Interviewer: This site on A-type ATP synthase subunit F from Archaeoglobus fulgidus mixes greasy helical surfaces with charged side chains. A binder has to cover the first without stranding the second away from water. Ours is a nanobody, and both chains are numbered sequentially.

Target: MKKLAVVGDPDFTIGFMLAGISDIYEVTSDEEIVKAVEDVLKRDDVGVVIIKQEYLKKLPPVLRREIDEKVEPTFVSVGGTGGVEEIREKIRKAIGVDLWK

Starting nanobody: DVQLVESGGGLVQPGGSLRLSCAASGFTGSAIAMGWFRQAPGKEREFIGAIRWTSGRAYYAVSEKGRFTISRDNSKNTLYLQMNSLRPEDTAVYYCAAYQPRRRNPFSGGSTYWGQGTLVTVSS

The predicted pose of the binder on its target:
Amino acid sequence: MKKLAVVGDPDFTIGFMLAGISDIYEVTSDEEIVKAVEDVLKRDDVGVVIIKQEYLKKLPPVLRREIDEKVEPTFVSVGGTGGVEEIREKIRKAIGVDLWK
Amino acid sequence: DVQLVESGGGLVQPGGSLRLSCAASGFTGSAIAMGWFRQAPGKEREFIGAIRWTSGRAYYAVSEKGRFTISRDNSKNTLYLQMNSLRPEDTAVYYCAAYQPRRRNPFSGGSTYWGQGTLVTVSS
């Protein structure tokens, strides 16, 4: 019942959109990254957040600590240069979900 | 209602080429993105690539090695997949997909639509 959400730039998010992930945070600046993470952390309907790994370093320490300490939502970071299929495989292995099966 | 109709599939010899089309209808605005997937018998569905509709910018799966080209004709609301140097392992049902946002930001969500698929058979 908990949703998947994605935080990333347009090149990162396009495959998730087409795979049917409804909760897409397209971000293009550090400010937008922080706002997206703050928004998703306020929600009680998101179980997993997929995020570009490089974005984690852009977060204020308080937010970074909150992400690391919370059980839910679980943040799954993915390297920024990988292709969509690499991302799919990493998520399948991490949480057992196949995004476009 | 939004509909996606793939066409252009068929039987082709190894090394051949084929162009798939996906005609989109029923959109009340521009789709943000459209793209192609395929599923071979007994295999998991595989992402091929996508295009951002307004800009025409295409993005391809890393495993794609330059044999396929995605394009679109904005005036006809049609997405294309040009496939070259086809191999027997390219045999699959090819699906078109589209994402239509319901509202502009802040991300109120959207809907993903799938076509029924077109079969491509590459036979020796």

How do they meet?

Designer: Every structure and outcome here is a computed prediction, untested by experiment. The binder's Ala33, Ala50 and Tyr59 surround target Ile14, while framework Phe37 and Phe47 cover target Leu18, Val84 and Trp100. Binder Glu44, Arg52 and Arg57 form salt bridges.

Interviewer: What happens on changing the binder's methionine 34 to isoleucine, arginine 52 to isoleucine and glycine 110 to glutamine?

Designer: Predicted binding is weaker, so the start remains the running best. In CDR2, Arg52 pairs with target Glu26 and hydrogen-bonds to Thr13 and the Pro10 backbone. Isoleucine's side chain can do neither, a plausible cost, but the new pose is uncertain and three changes come together.

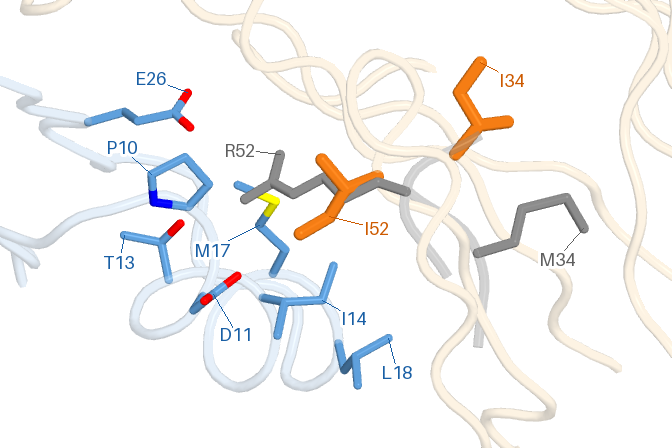
Arginine 52 to isoleucine and methionine 34 to isoleucine near target Ile14 and Glu26, with old side chains gray, new ones orange and target residues blue. In every panel, a dashed line is a polar contact in that particular model; the text goes by what most predictions agree on, which may be fewer bonds.

Interviewer: And alanine 98 to leucine, glycine 110 to glutamate and threonine 112 to tyrosine, in CDR3?

Designer: Predicted affinity is about the same, and none is kept. Thr112 hydrogen-bonds to the target's Met17 backbone, while the other two original residues only graze the surface. The new pose is too doubtful to show what replaces that bond.

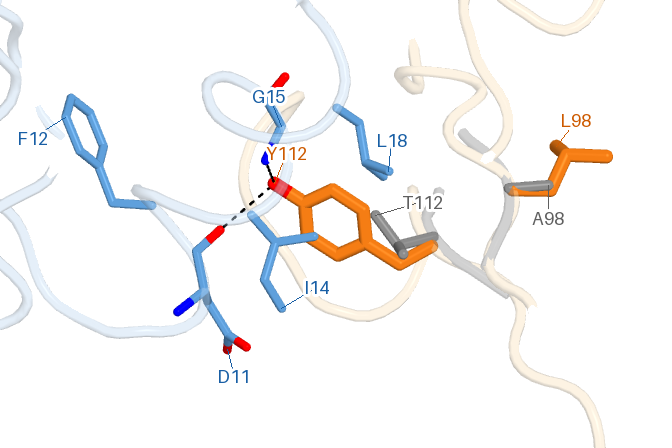
Threonine 112 to tyrosine and alanine 98 to leucine near target Ile14 and Leu18, with the old binder overlaid on the new pose.

Interviewer: What about alanine 50 to valine with alanine 98 to tryptophan?

Designer: The pair is predicted to be harmless, but isn't adopted. Val50 reaches target Leu18 as well as Ile14, whereas Trp98, for all its bulk, still only brushes Leu18. Contacts lost elsewhere may offset the added packing.

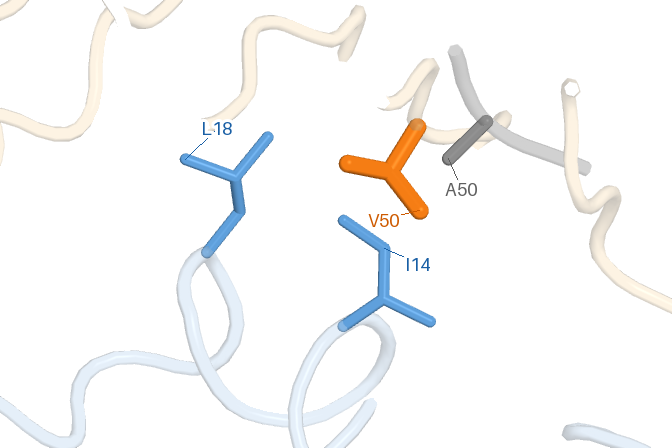
Alanine 50 to valine beside target Ile14 and Leu18.

Interviewer: Proline 106 to glycine and threonine 112 to serine?

Designer: The modelled interaction holds level, and the start stays. Neither residue at 106 settles against the target. Ser112 gives up threonine's hydrogen bond and its packing against target Leu18 and Gly20, which suggests those contacts are replaceable.

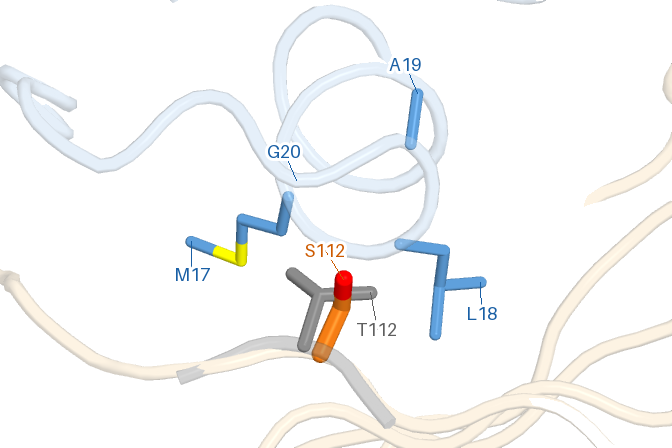
Threonine 112 to serine beside target Met17 through Gly20.

Interviewer: How about alanine 31 to asparagine, glutamine 100 to glutamate and phenylalanine 107 to tyrosine?

Designer: Predicted binding is essentially unchanged, so nothing carries forward. Tyr107 keeps the ring's contact with target Tyr25, reaches Arg43 and hydrogen-bonds to Asp23. Binder positions 31 and 100 stay off the interface. The contacts don't explain why the additions bring no gain.

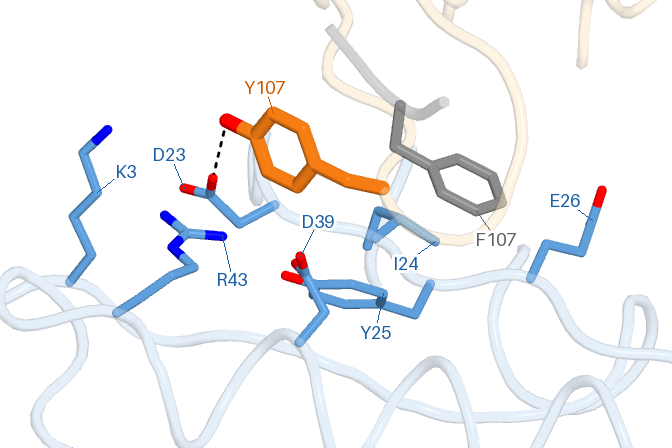
Phenylalanine 107 to tyrosine among target Asp23, Tyr25 and Arg43.

Interviewer: And proline 106 to isoleucine with phenylalanine 107 to tyrosine?

Designer: Predicted binding is far stronger, making this the running best. Where proline has no lasting contact, Ile106 lies against target Tyr25, Val27, Glu32, Lys35 and Ala36. Tyr107 again bonds to target Asp23. The backbones of binder 106 and 108 now hydrogen-bond to those of target Glu26 and Ile24, pairing CDR3 with a strand. Proline restricts the backbone and lacks an amide hydrogen, so removing it may permit this. Since the earlier designs with Gly106 or Tyr107 gain nothing, the combination probably matters.

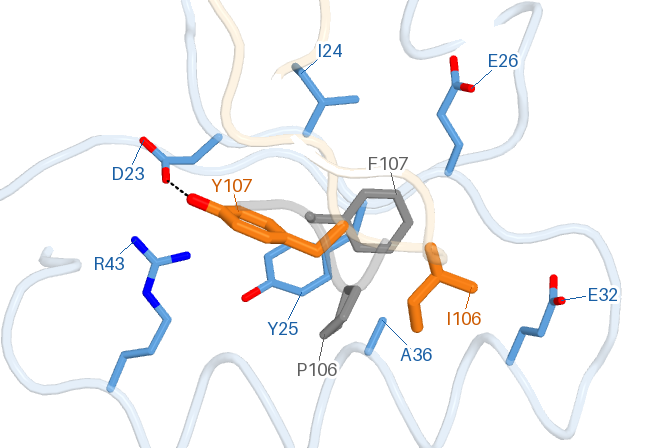
Proline 106 to isoleucine and phenylalanine 107 to tyrosine along target Asp23 through Glu26, with the old binder overlaid on the new pose.

Interviewer: From there, isoleucine 106 to glycine, serine 108 to isoleucine and serine 111 to leucine?

Designer: Predicted affinity hardly moves, and the running best stands. Gly106 loses isoleucine's contacts, Ile108 adds packing against target Glu26, and Leu111 finds no partner. Either the gain balances the loss, or the side chain at 106 matters less than its contacts suggest.

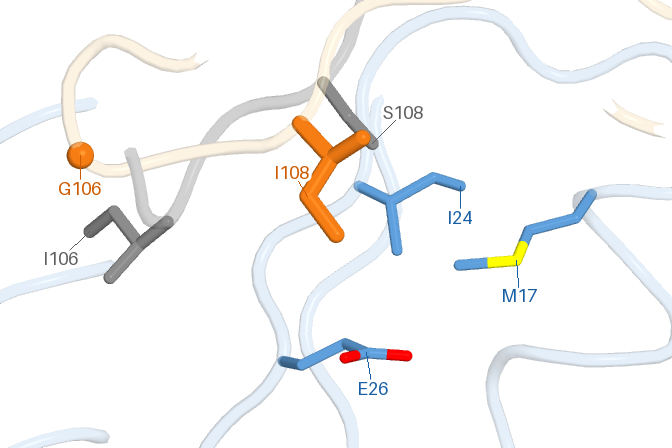
Isoleucine 106 to glycine and serine 108 to isoleucine near target Ile24 and Glu26, with the old binder overlaid on the new pose.

Interviewer: What of serine 108 to isoleucine with glycine 109 to threonine?

Designer: Together they are predicted to stabilize the complex, and both are kept. Ile108 retains the backbone bond to target Ile24 and rests against Glu26, while Thr109 only skims target Ser22 and Asp23. Both new residues are beta-branched, which may favor an extended backbone beside the strand, though their contributions can't be separated.

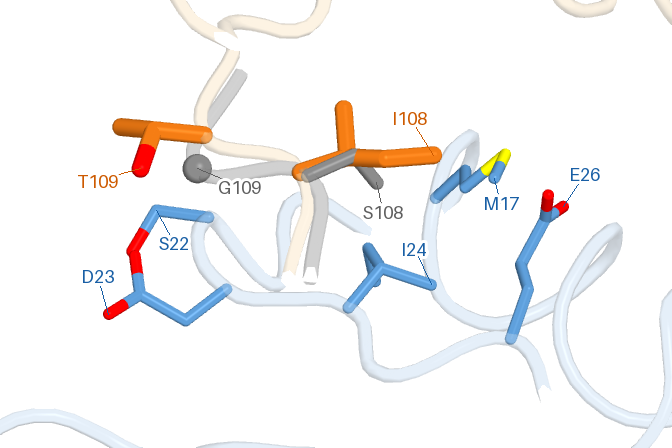
Serine 108 to isoleucine and glycine 109 to threonine near target Ser22, Ile24 and Glu26.

Interviewer: Tyrosine 107 to histidine and threonine 109 to glutamine?

Designer: The modelled interaction gets weaker, so both are dropped. His107 hydrogen-bonds to target Asp23 and Arg43, and Gln109 also bonds to Asp23. But tyrosine's packing against those two target residues is gone, and exposed hydrogen bonds, which compete with water, may not repay it.

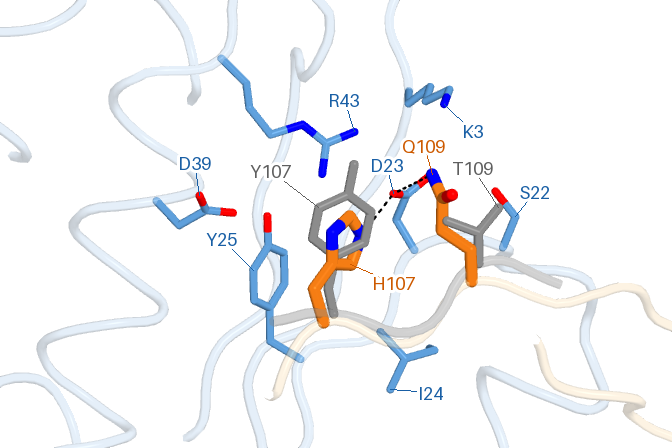
Tyrosine 107 to histidine and threonine 109 to glutamine near target Asp23, Tyr25 and Arg43.

Interviewer: And arginine 104 to glycine with tyrosine 107 to tryptophan?

Designer: Predicted affinity is much lower, and neither stays. Trp107 keeps tyrosine's neighbors and adds target Asp39, while Gly104 loses only a glancing contact with target Glu26, so local contacts explain little. The framework loses contacts with target Arg88, Arg92 and Trp100, perhaps because the altered loop shifts the whole binder.

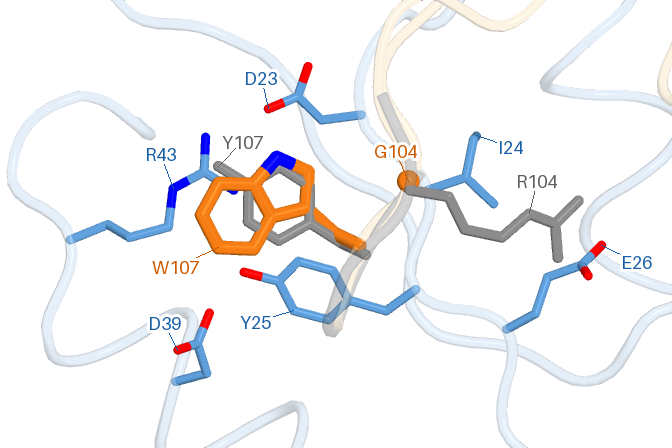
Tyrosine 107 to tryptophan and arginine 104 to glycine near target Tyr25, Glu26 and Asp39.

Interviewer: What about glycine 29 to serine, asparagine 105 to aspartate and threonine 112 to asparagine?

Designer: The set is predicted to be neutral and is left behind. Asp105 gains a salt bridge to target Lys35, Asn112 trades threonine's contacts for one with target Gly20, and Ser29 stays clear. Binder Glu44 loses its bridge to target Arg92, possibly cancelling the gain.

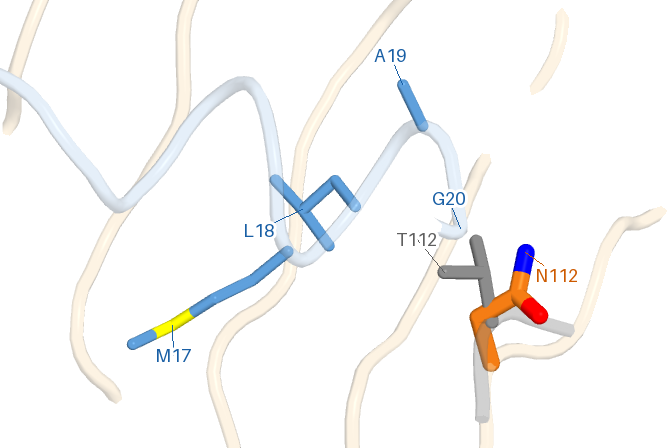
Threonine 112 to asparagine beside target Met17 through Gly20.

Interviewer: Alanine 33 to isoleucine, tyrosine 107 to lysine and threonine 109 to tyrosine?

Designer: These are predicted to destabilize the complex, so the running best holds. In CDR1, Ile33 touches target Leu18 as well as Ile14, while Tyr109 makes no stable contact. Lys107 bridges to target Asp23 but sits near the positive Arg43. That repulsion and the missing ring may contribute.

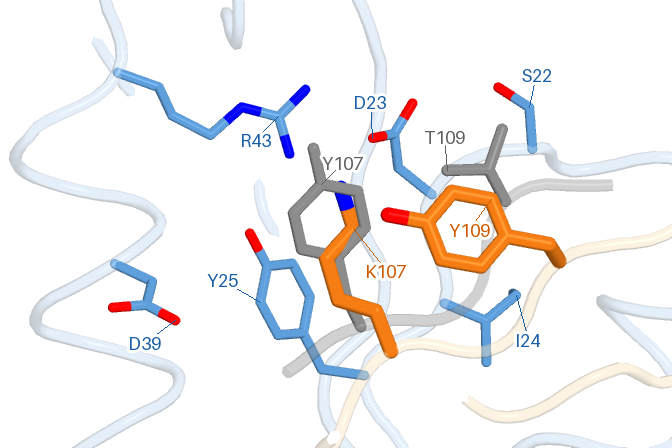
Tyrosine 107 to lysine and threonine 109 to tyrosine near target Asp23, Tyr25 and Arg43.

Interviewer: How about proline 101 to tyrosine, asparagine 105 to aspartate and threonine 112 to asparagine?

Designer: Predicted binding is stronger, and all three join the running best. Asp105 again pairs with target Lys35, and Asn112 hydrogen-bonds to the target backbone at Leu18, where threonine uses Met17. Those two changes bring no gain alongside Ser29 and Pro101, which points to Tyr101 or to keeping Gly29. Neither holds onto the target, so any effect is presumably through loop shape.

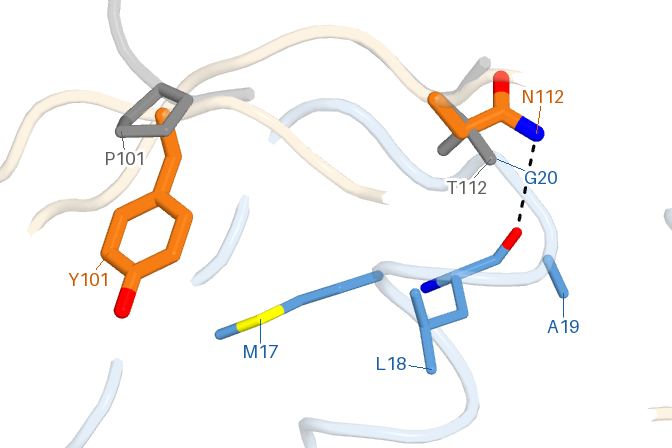
Threonine 112 to asparagine and proline 101 to tyrosine, with target Met17 through Gly20.

Interviewer: And alanine 31 to asparagine, arginine 104 to glutamate and serine 111 to phenylalanine?

Designer: They are predicted to be very harmful and are discarded. None of the original residues has a steady contact, and the new pose is unreliable, so the cause is unclear. Both designs that remove Arg104 fare much worse, hinting at an indirect role for it.

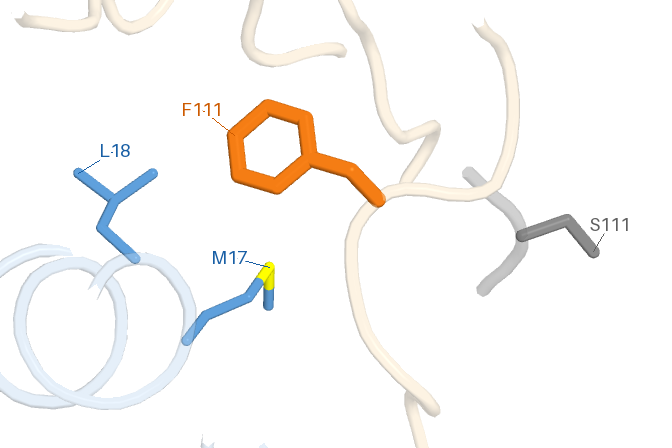
Serine 111 to phenylalanine near target Met17 and Leu18, with the old binder overlaid on the new pose.

Interviewer: Alanine 31 to asparagine with isoleucine 32 to valine?

Designer: Predicted affinity stays level, and neither is adopted. Both CDR1 positions lack lasting target contacts before and after. This makes Asn31 a less likely cause of the previous drop.

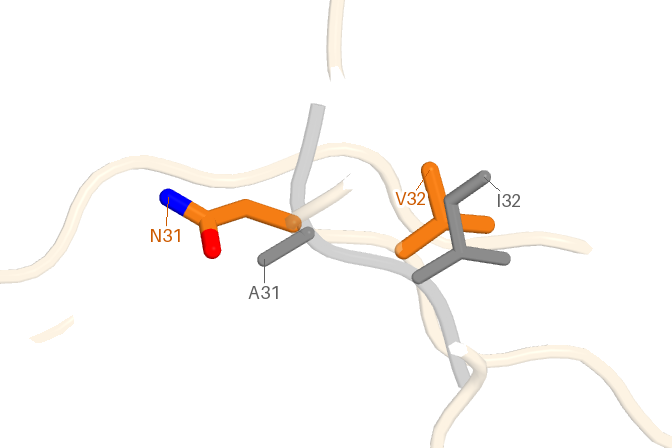
Alanine 31 to asparagine and isoleucine 32 to valine, with no target residue near enough to draw.

Interviewer: Which design is best overall?

Designer: The one carrying Tyr101, Asp105, Ile106, Tyr107, Ile108, Thr109 and Asn112. Its predicted binding is far stronger than the start's, and its interface is confidently modelled.

Its sequence: DVQLVESGGGLVQPGGSLRLSCAASGFTGSAIAMGWFRQAPGKEREFIGAIRWTSGRAYYAVSEKGRFTISRDNSKNTLYLQMNSLRPEDTAVYYCAAYQYRRRDIYITGSNYWGQGTLVTVSS

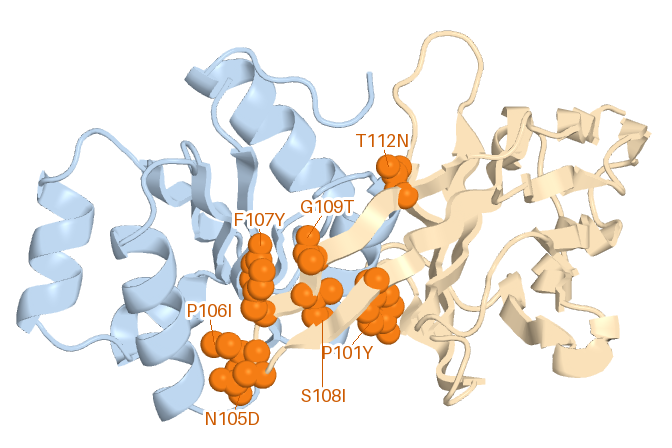
The final complex, with the target pale blue, the binder pale orange and the changed side chains as orange spheres.

Interviewer: So what does this target want from a binder?

Designer: The predictions favor a CDR3 whose backbone pairs with the target strand at Ile24 and Glu26. That goes with isoleucine at binder 106 and 108, threonine at 109, and tyrosine at 107, whose ring and hydroxyl suit target Tyr25 and Asp23. Aspartate at 105, facing target Lys35, and asparagine at 112 are favored in the company of Tyr101.

The best model also keeps the binder's aromatic Phe37, Phe47, Tyr59 and Tyr99 over the greasy helical surfaces. Binder Glu44 pairs with target Arg88 and Arg92, and binder Arg52 and Arg57 with target Glu26 and Asp11.

The predictions argue against proline at 106, against histidine, lysine or tryptophan at 107, and against removing Arg52 or Arg104, though each warning comes from changes made in groups. They favor packing and backbone pairing together, and an extra hydrogen bond or salt bridge is no guarantee of a gain.